The target is ribosomal RNA large subunit methyltransferase H from Alphaproteobacteria.

Target sequence: MSVSEQAESQAATAALRIAEEARFFADRAHPAATRIVLDGRGRNLTSPEFATFLRAEAEAGAPEIACLIGGPDGHGEETRRSARLVLALGAMTWPHRLVRIMLLEQIYRAVTIIVNHPYHRS

Starting binder sequence: SESTIFIIDPKRLLKILKLYEEKGGEEGQEEIFDKIREIFENMFEKIVERDDDPRVVEFALKLFEVMPKYKDKDFLKNAADSRETFKEYAKKNS

Predicted complex (target, then binder):
């Protein structure tokens, strides 16, 4: 498992910043990766549902699973269309810097569910 | 940082699951889980080390305190060390 982060874009418009972020993702993700795009308009999953999704993608032979968290401008339509799952962490709005930490904890939690470790309590 | 990508290796995830299921006894499963925790601790440390907002660091360290089910004393020590490194960075940039 790895993480890569990009510094704040200095491009003049939201569209240019989104395009720059999309290039960053494309440069780092396997072309055939299962993409999970974090977007507030996405689906809300329970922690067990997220664990089920991760396990299913792995068992289906995905070469990679990539979780994409955009900057303050969010994602473009092309990035959202590339997603196997567009995921939201609830209905409320979160600062994108906190989304990274919450998602990492949810991935950890999903692993504990997959291996039936008693960290998660439904 | 403005944008983040996490990469999960599905083959390694399935291998860890298989090894965990094949381990008999609670001690053997705990050893495998300790390696899983080390991976996540390293990831949290990388995020905390590179973040320039001390409130994000504080939130992450609070989250670390509630994550473990095992007696993983090194997790809390590693989180504290990352916080001290970030405090030094914040001083230099204040």
């Amino acid at each position: 498992m790895s993480v890569s982060e990009q510094a704040e874009s200095q491009a003049a418009t939201a569209a240019l910043r989104i395009a720059e972020e999309a290039r960053f993702f494309a440069d780092r993700a396997h072309p055939a990766a299962t993409r999970i795009v974090l977007d507030g308009r996405g689906r809300n999953l329970t922690s067990p549902e997220f664990a089920t999704f991760l396990r299913a993608e792995a068992e289906a032979g995905a070469p990679e699973i990539a979780c994409l968290i955009g900057g303050p401008d969010g994602h473009g339509e092309e990035t959202r269309r590339s997603a196997r799952l567009v995921l939201a962490l609830g209905a409320m709005t979160w600062p994108h810097r906190l989304v990274r930490i919450m998602l990492l904890e949810q991935i950890y939690r999903a692993v504990t569910i997959i291996v039936n470790h008693p960290y998660h309590r439904s | 940082s403005e944008s983040t990508i996490f990469i999960i290796d599905p083959k390694r995830l399935l291998k860890i699951l298989k090894l965990y299921e094949e381990k008999g006894g609670e001690e053997g499963q705990e050893e495998i889980f300790d390696k899983i925790r080390e991976i996540f601790e390293n990831m949290f440390e990388k995020i905390v080390e590179r973040d320039d907002d001390p409130r994000v660091v504080e939130f992450a360290l609070k989250l670390f305190e509630v994550m473990p089910k095992y007696k993983d004393k090194d997790f809390l020590k590693n989180a504290a060390d990352s916080r001290e490194t970030f405090k030094e960075y914040a001083k230099k940039n204040s």

All structures and binding effects here are computed estimates that only experiments could confirm.

Round 1 makes the binder edits p.Glu2Arg and p.Phe33Leu. With both in place, the target is predicted to be engaged about as well as by the starting design, which remains the baseline. In the binder's N-terminal loop, Arg2 escapes the like charge of target Glu8 but meets that of Arg100, and loses backbone hydrogen bonds to target Gln6 and Gly71. In binder helix 2, the smaller Leu33 keeps target His117 but no longer reaches Tyr108 or Thr112.

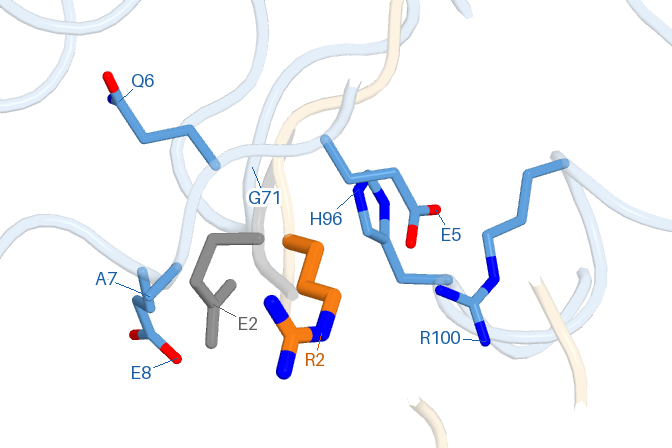
The p.Glu2Arg site with target Gln6, Glu8, Gly71 and Arg100, showing the old side chain in gray, the new in orange and target residues in blue. The close-ups each come from a single predicted structure, whose polar contacts are dashed; the text follows the consensus of the predictions, so the two can differ.

Round 2 pairs p.Arg37Val with p.Val56Met. The variant's predicted affinity is maintained, and the baseline stays. Binder position 37 only grazes target Tyr108 with either side chain. In helix 3, binder Val56 rests against target Arg97, and the longer methionine also reaches Leu98 and Ile101. That extra hydrophobic contact brings no evident benefit in this pairing.

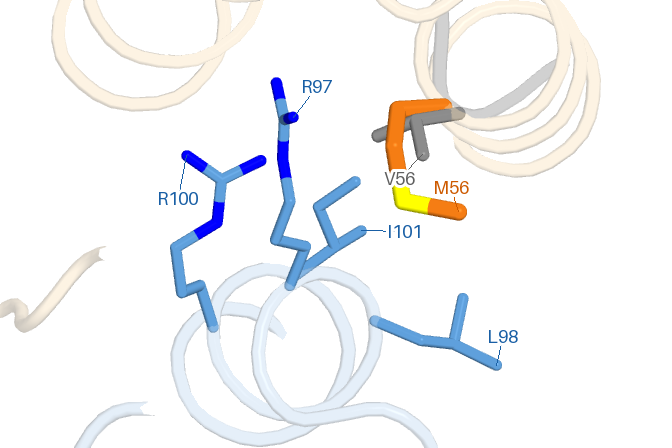
The p.Val56Met site with target Arg97, Leu98, Arg100 and Ile101.

Round 3 tries p.Ala79Phe. My read of the prediction: probably a gain in affinity. Neither side chain at this helix 4 position keeps contact with the target. Elsewhere, binder Ile47 picks up target Val3 and binder Val66 picks up target Tyr119, while binder Phe6 leaves target Met1. The larger ring may adjust how the binder's helices sit, but no direct contact explains the result. The edit enters the baseline.

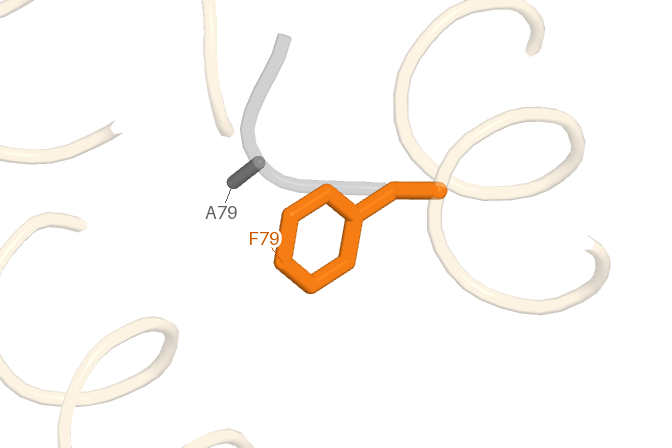
The p.Ala79Phe site, with the old binder laid onto the new pose and no target residue close enough to draw.

Round 4 puts p.Phe64Tyr in place, and the target is predicted to be engaged less well than by the baseline. Binder Phe64, in helix 3, lies against target Leu104 and Glu105, whereas tyrosine holds neither. Its added hydroxyl may be hard to accommodate where the plain ring fits. The edit is dropped.

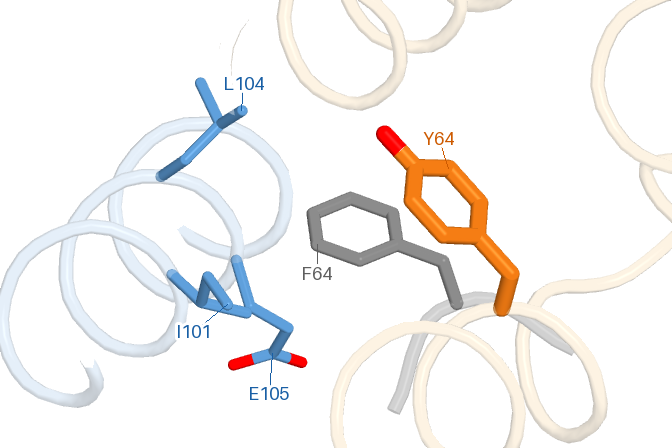
The p.Phe64Tyr site with target Ile101, Leu104 and Glu105.

Round 5 tests p.Phe64Asn. The variant's computed affinity decreases. The small, polar asparagine also gives up target Leu104 and Glu105. Since a larger and a smaller replacement both add polarity and both lose these contacts, the position seems to prefer a fully nonpolar side chain. The baseline keeps Phe64.

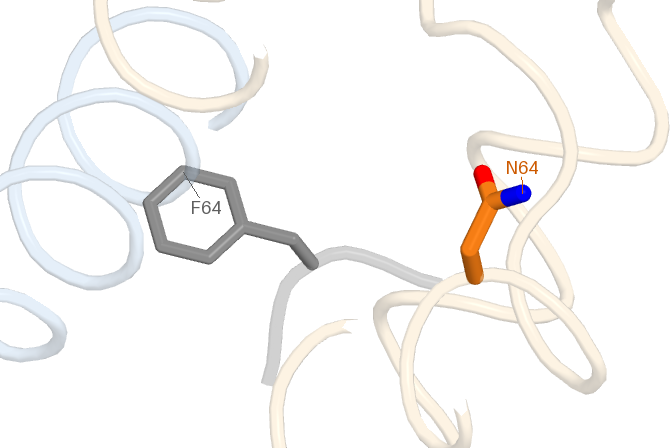
The p.Phe64Asn site, with the old binder laid onto the new pose and no target residue within drawing range.

Round 6 brings p.Ile36Thr, which I read as a probable loss in predicted affinity. Binder Ile36, in helix 2, sits against target Val111, which threonine hardly reaches. A shorter side chain bearing a hydroxyl is plausibly a poor partner for this hydrophobic spot. The baseline is unchanged.

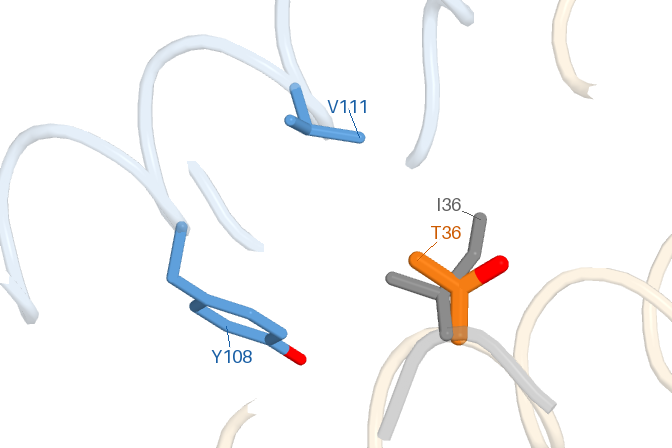
The p.Ile36Thr site with target Tyr108 and Val111.

Round 7 combines p.Leu13Tyr and p.Ala60Val. With these in place, modelled engagement is worse than the baseline's. In helix 1, binder Leu13 only skims the target, while tyrosine settles against target Ala58, Val111 and Ile114. Binder position 60 touches target Ile101 either way. Meanwhile, the binder strand loses packing with target Ala29 and Ala66, so added bulk may disturb the fit elsewhere. Neither edit is kept.

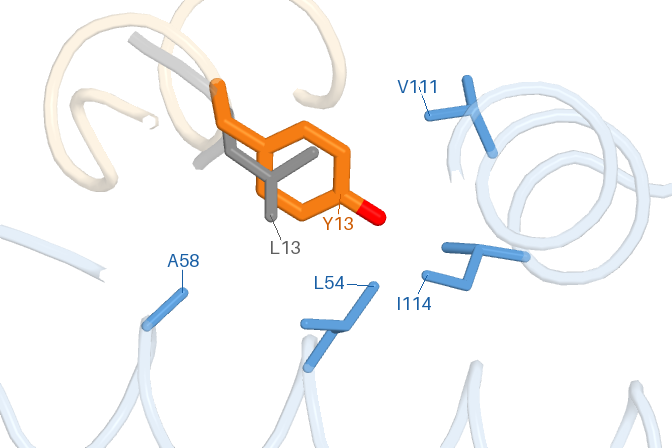
The p.Leu13Tyr site with target Leu54, Ala58, Val111 and Ile114.

Round 8 joins p.Glu2Asp to p.Phe40Tyr. The variant's predicted affinity falls sharply. The shorter Asp2 loses a salt bridge to target Arg97 and a backbone hydrogen bond to Gly71. Binder Phe40, in helix 2, spans target Met1, Leu104, Ile107, Tyr108 and Val111, but tyrosine retains only Leu104 and Tyr108. A hydroxyl may suit this greasy patch poorly, though either edit could be responsible. Both are discarded.

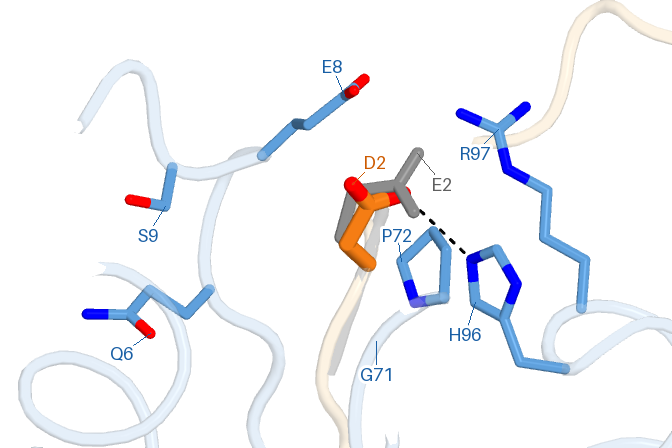
The p.Glu2Asp site with target Gln6, Glu8, Gly71, Pro72 and Arg97.

Round 9 tries p.Phe6Ile with p.Pro68Thr. My read of the model: probably a gain in affinity. On the binder strand, Ile6 preserves the backbone hydrogen bond to target Cys67 and packing with Val3, Leu103 and Leu104, while shedding Ile69 and Arg100. Beta-branched residues generally suit strands, which may help.

Binder position 68 has no lasting target contact before or after, but its neighbour Met67 gains target Glu105, Tyr119 and a hydrogen bond to Tyr108 involving the backbone. Removing proline might let helix 3 settle differently. The contributions cannot be separated, and both edits join the baseline.

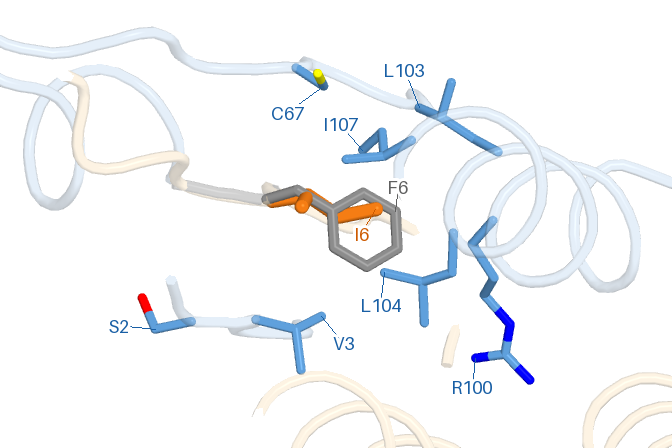
The p.Phe6Ile site with target Val3, Cys67, Arg100, Leu103 and Leu104.

Round 10 installs p.Ser3Pro, and predicted engagement is weaker than the baseline's. Binder Ser3, at the start of the strand, bonds to target Gln6 through both backbone and side chain. Proline keeps a backbone link and packing with target Glu21 and Phe25, but loses the other hydrogen bond and contact with Gly70. The missing hydroxyl or the rigid ring could account for this. Serine stays.

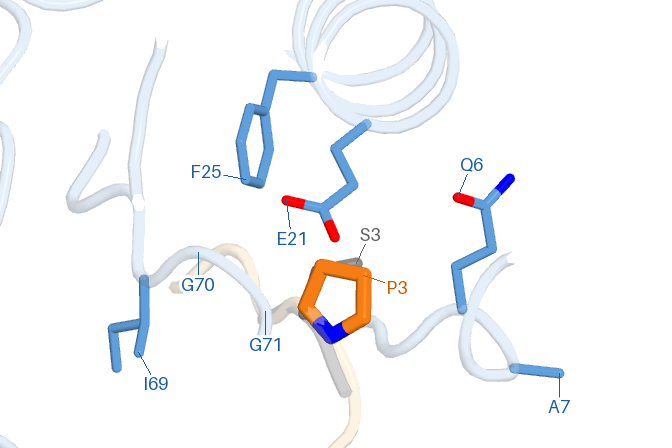
The p.Ser3Pro site with target Gln6, Glu21, Phe25 and Gly70.

Round 11 makes p.Glu2Leu and p.Ile8Lys. The variant's computed affinity drops steeply. Binder Ile8 lies against target Met1, Ile65 and Ile107 and pairs with the Ile65 backbone, whereas lysine touches only target Glu64. The pose shifts, with binder Leu2 taking over target Glu21 and Phe25 from binder Ser3. A charge at a hydrophobic anchor may dislodge the strand, or leucine may pull it out of register. Neither edit is retained.

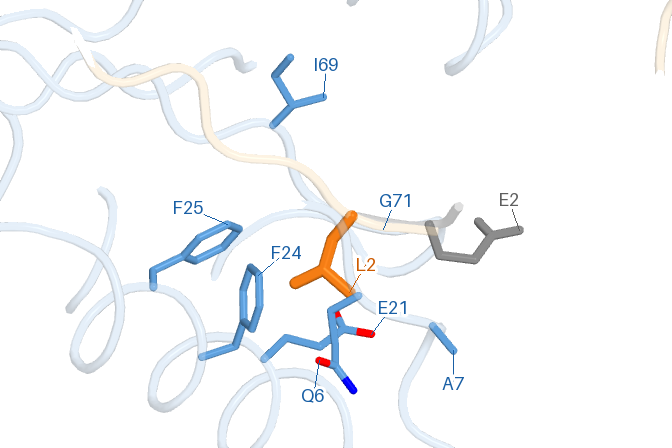
The p.Glu2Leu site with target Gln6, Glu21, Phe24 and Phe25.

Round 12 tests p.Ile47Trp. My read: probably a large loss in predicted affinity. Binder Ile47, in helix 2, fits among target Val3, Arg100 and Leu104. Tryptophan keeps Arg100, reaches Ile101 and hydrogen-bonds to target Glu5, but abandons Val3 and Leu104. Binder Thr4 also loses its hold on that glutamate. The indole seems too bulky for this space, and the baseline stands.

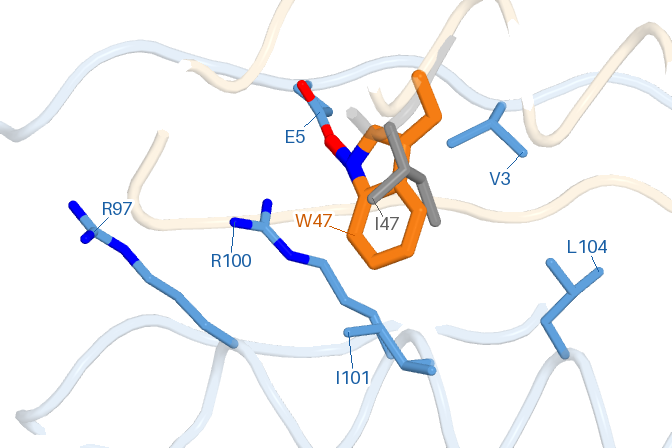
The p.Ile47Trp site with target Val3, Glu5, Arg100, Ile101 and Leu104.

Round 13 pairs p.Glu2Asp with p.Pro10Leu. With both present, the target is predicted to be engaged far less well than by the baseline. Asp2 loses the backbone pairing with target Gln6 and Gly71. In binder helix 1, Leu10 keeps proline's partners, adding target Glu57 and a backbone hydrogen bond to Pro63. The losses cluster at the binder's N-terminus, which casts suspicion on aspartate without isolating it. The pair is dropped.

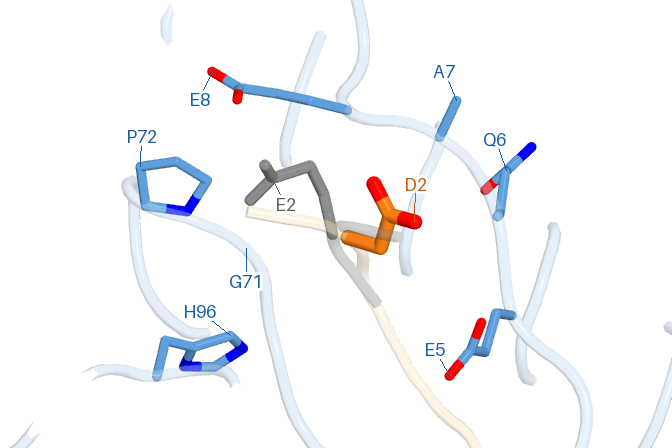
The p.Glu2Asp site with target Glu5, Gln6, Gly71 and His96.

Round 14 combines p.Phe33Ile and p.Met67Leu. The variant's modelled affinity decreases greatly. Binder Phe33 covers target Tyr108, Thr112, Val115 and His117, of which isoleucine keeps only His117. Binder Leu67 loses methionine's contacts with target Glu105 and Tyr108 and merely brushes Tyr119. Both replacements have less reach, so withdrawing them together from target Tyr108 is a plausible cause. The baseline holds.

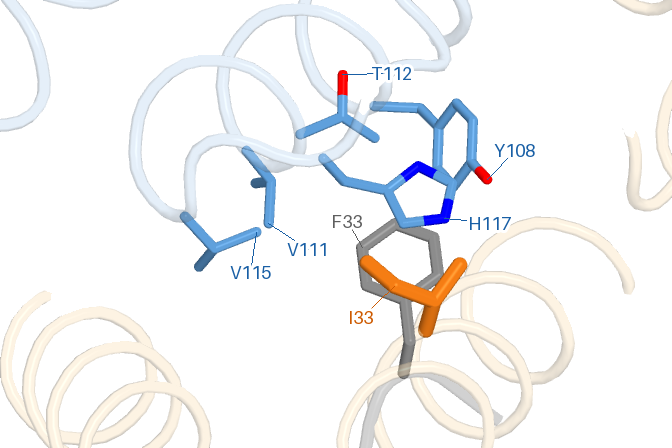
The p.Phe33Ile site with target Tyr108, Thr112, Val115 and His117.

Round 15 tries p.Leu17Lys with p.Phe75Lys, and I read the prediction as a probable gain in affinity. In binder helix 1, Lys17 lies against target Ile114 and Val115 as leucine does, presumably using its aliphatic stem. Binder position 75, in helix 4, makes no sustained target contact in either form. Elsewhere, binder Glu2 gains a salt bridge to target Arg97 while losing its backbone bond to Gln6, and binder Ile6 reaches target Ile107. Contacts at the edited sites do not explain the gain. Both edits enter the baseline.

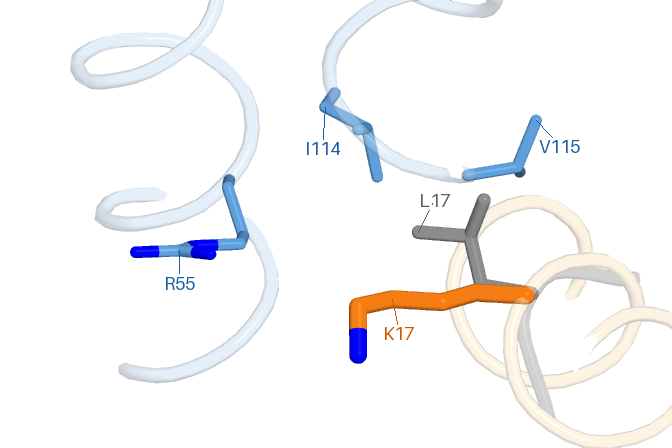
The p.Leu17Lys site with target Arg55, Ile114 and Val115.

Round 16 makes p.Ile39Arg and p.Phe40Met in helix 2. With these in place, computed engagement is much poorer than the baseline's. Arginine nearly loses isoleucine's contact with target Met1, while binder Met40 keeps target Met1 and Tyr108 but trades Ile107 for Leu104. Added charge and the loss of a rigid ring could each loosen this hydrophobic cluster. Neither is carried forward.

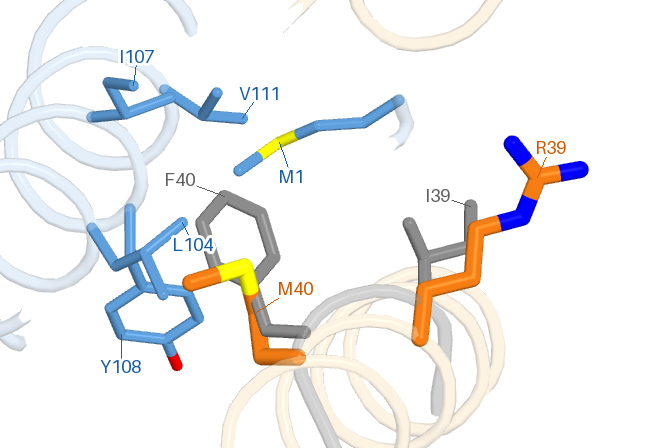
The p.Phe40Met and p.Ile39Arg sites with target Met1, Leu104, Ile107 and Tyr108.

Round 17 pairs p.Pro10Leu with p.Lys73Leu. The variant's predicted affinity is essentially maintained, so the baseline stays. Leu10 again adds target Glu57 and a backbone hydrogen bond to Pro63, while binder position 73 has no stable target contact either way. This points further toward aspartate as the problem in round 13, although the baseline and partner edit differ.

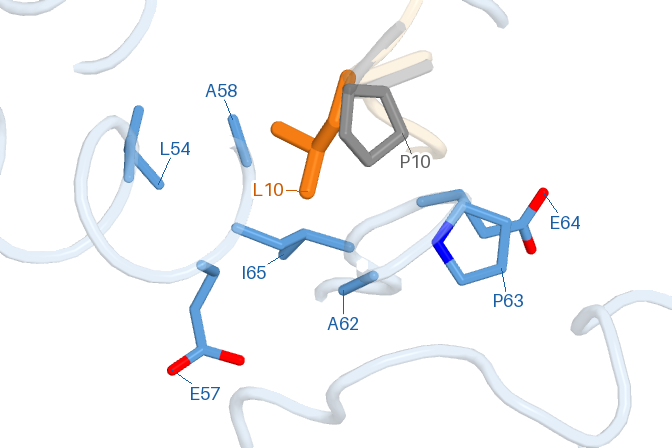
The p.Pro10Leu site with target Glu57, Ala58, Pro63 and Ile65.

Round 18 tests p.Phe86Tyr. My read of the prediction: probably no real difference in affinity. Neither ring at this helix 5 position engages the target steadily, which may be why the hydroxyl is tolerated here, unlike at binder position 64. The edit is not adopted.

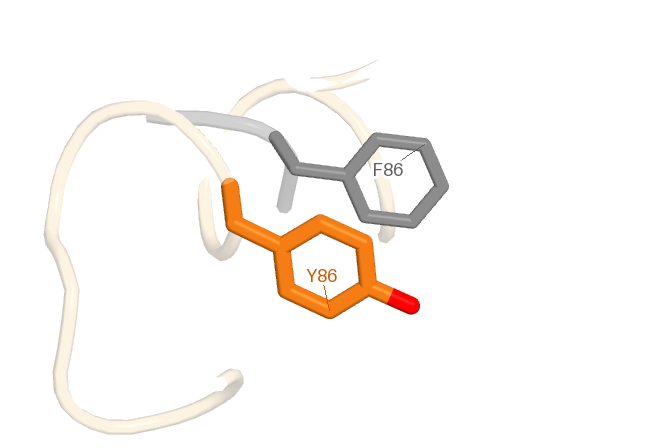
The p.Phe86Tyr site, with no target residue near enough to draw.

The best design is the round 15 baseline, carrying p.Phe6Ile, p.Leu17Lys, p.Pro68Thr, p.Phe75Lys and p.Ala79Phe. It is predicted to bind far better than the start, and its interface is modelled with confidence.

Final binder sequence: SESTIIIIDPKRLLKIKKLYEEKGGEEGQEEIFDKIREIFENMFEKIVERDDDPRVVEFALKLFEVMTKYKDKDKLKNFADSRETFKEYAKKNS

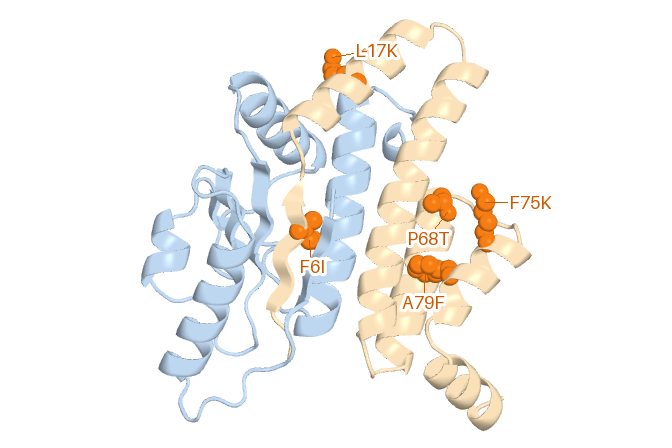
The whole final complex, with the target pale blue, the binder pale orange and side chains that differ from the start as orange spheres.

Against this target, the predictions favor a binder strand, residues 3 to 8, that pairs with target Ser2, Ser4 and Gln6 on one side and Ile65, Cys67 and Ile69 on the other. Serine suits binder position 3, and isoleucine suits 6 and 8. Acidic binder residues at 2, 51 and 52 meet the target's Arg97 and Arg100 patch.

Along the target helix from Ile101 to Val115, and at nearby Met1, the favored binder side chains are nonpolar and closely sized: phenylalanine at 33, 40 and 64, isoleucine at 36, 39 and 47, and methionine at 67. Positions outside the interface can matter too, as Phe79 suggests.

Single edits argue against proline at binder position 3, added polarity at 36 or 64, and tryptophan at 47. Paired edits warn, less directly, against aspartate at 2, charge at 8 or 39, replacing Phe40, enlarging 13 and 60 together, and shortening 33 and 67 together.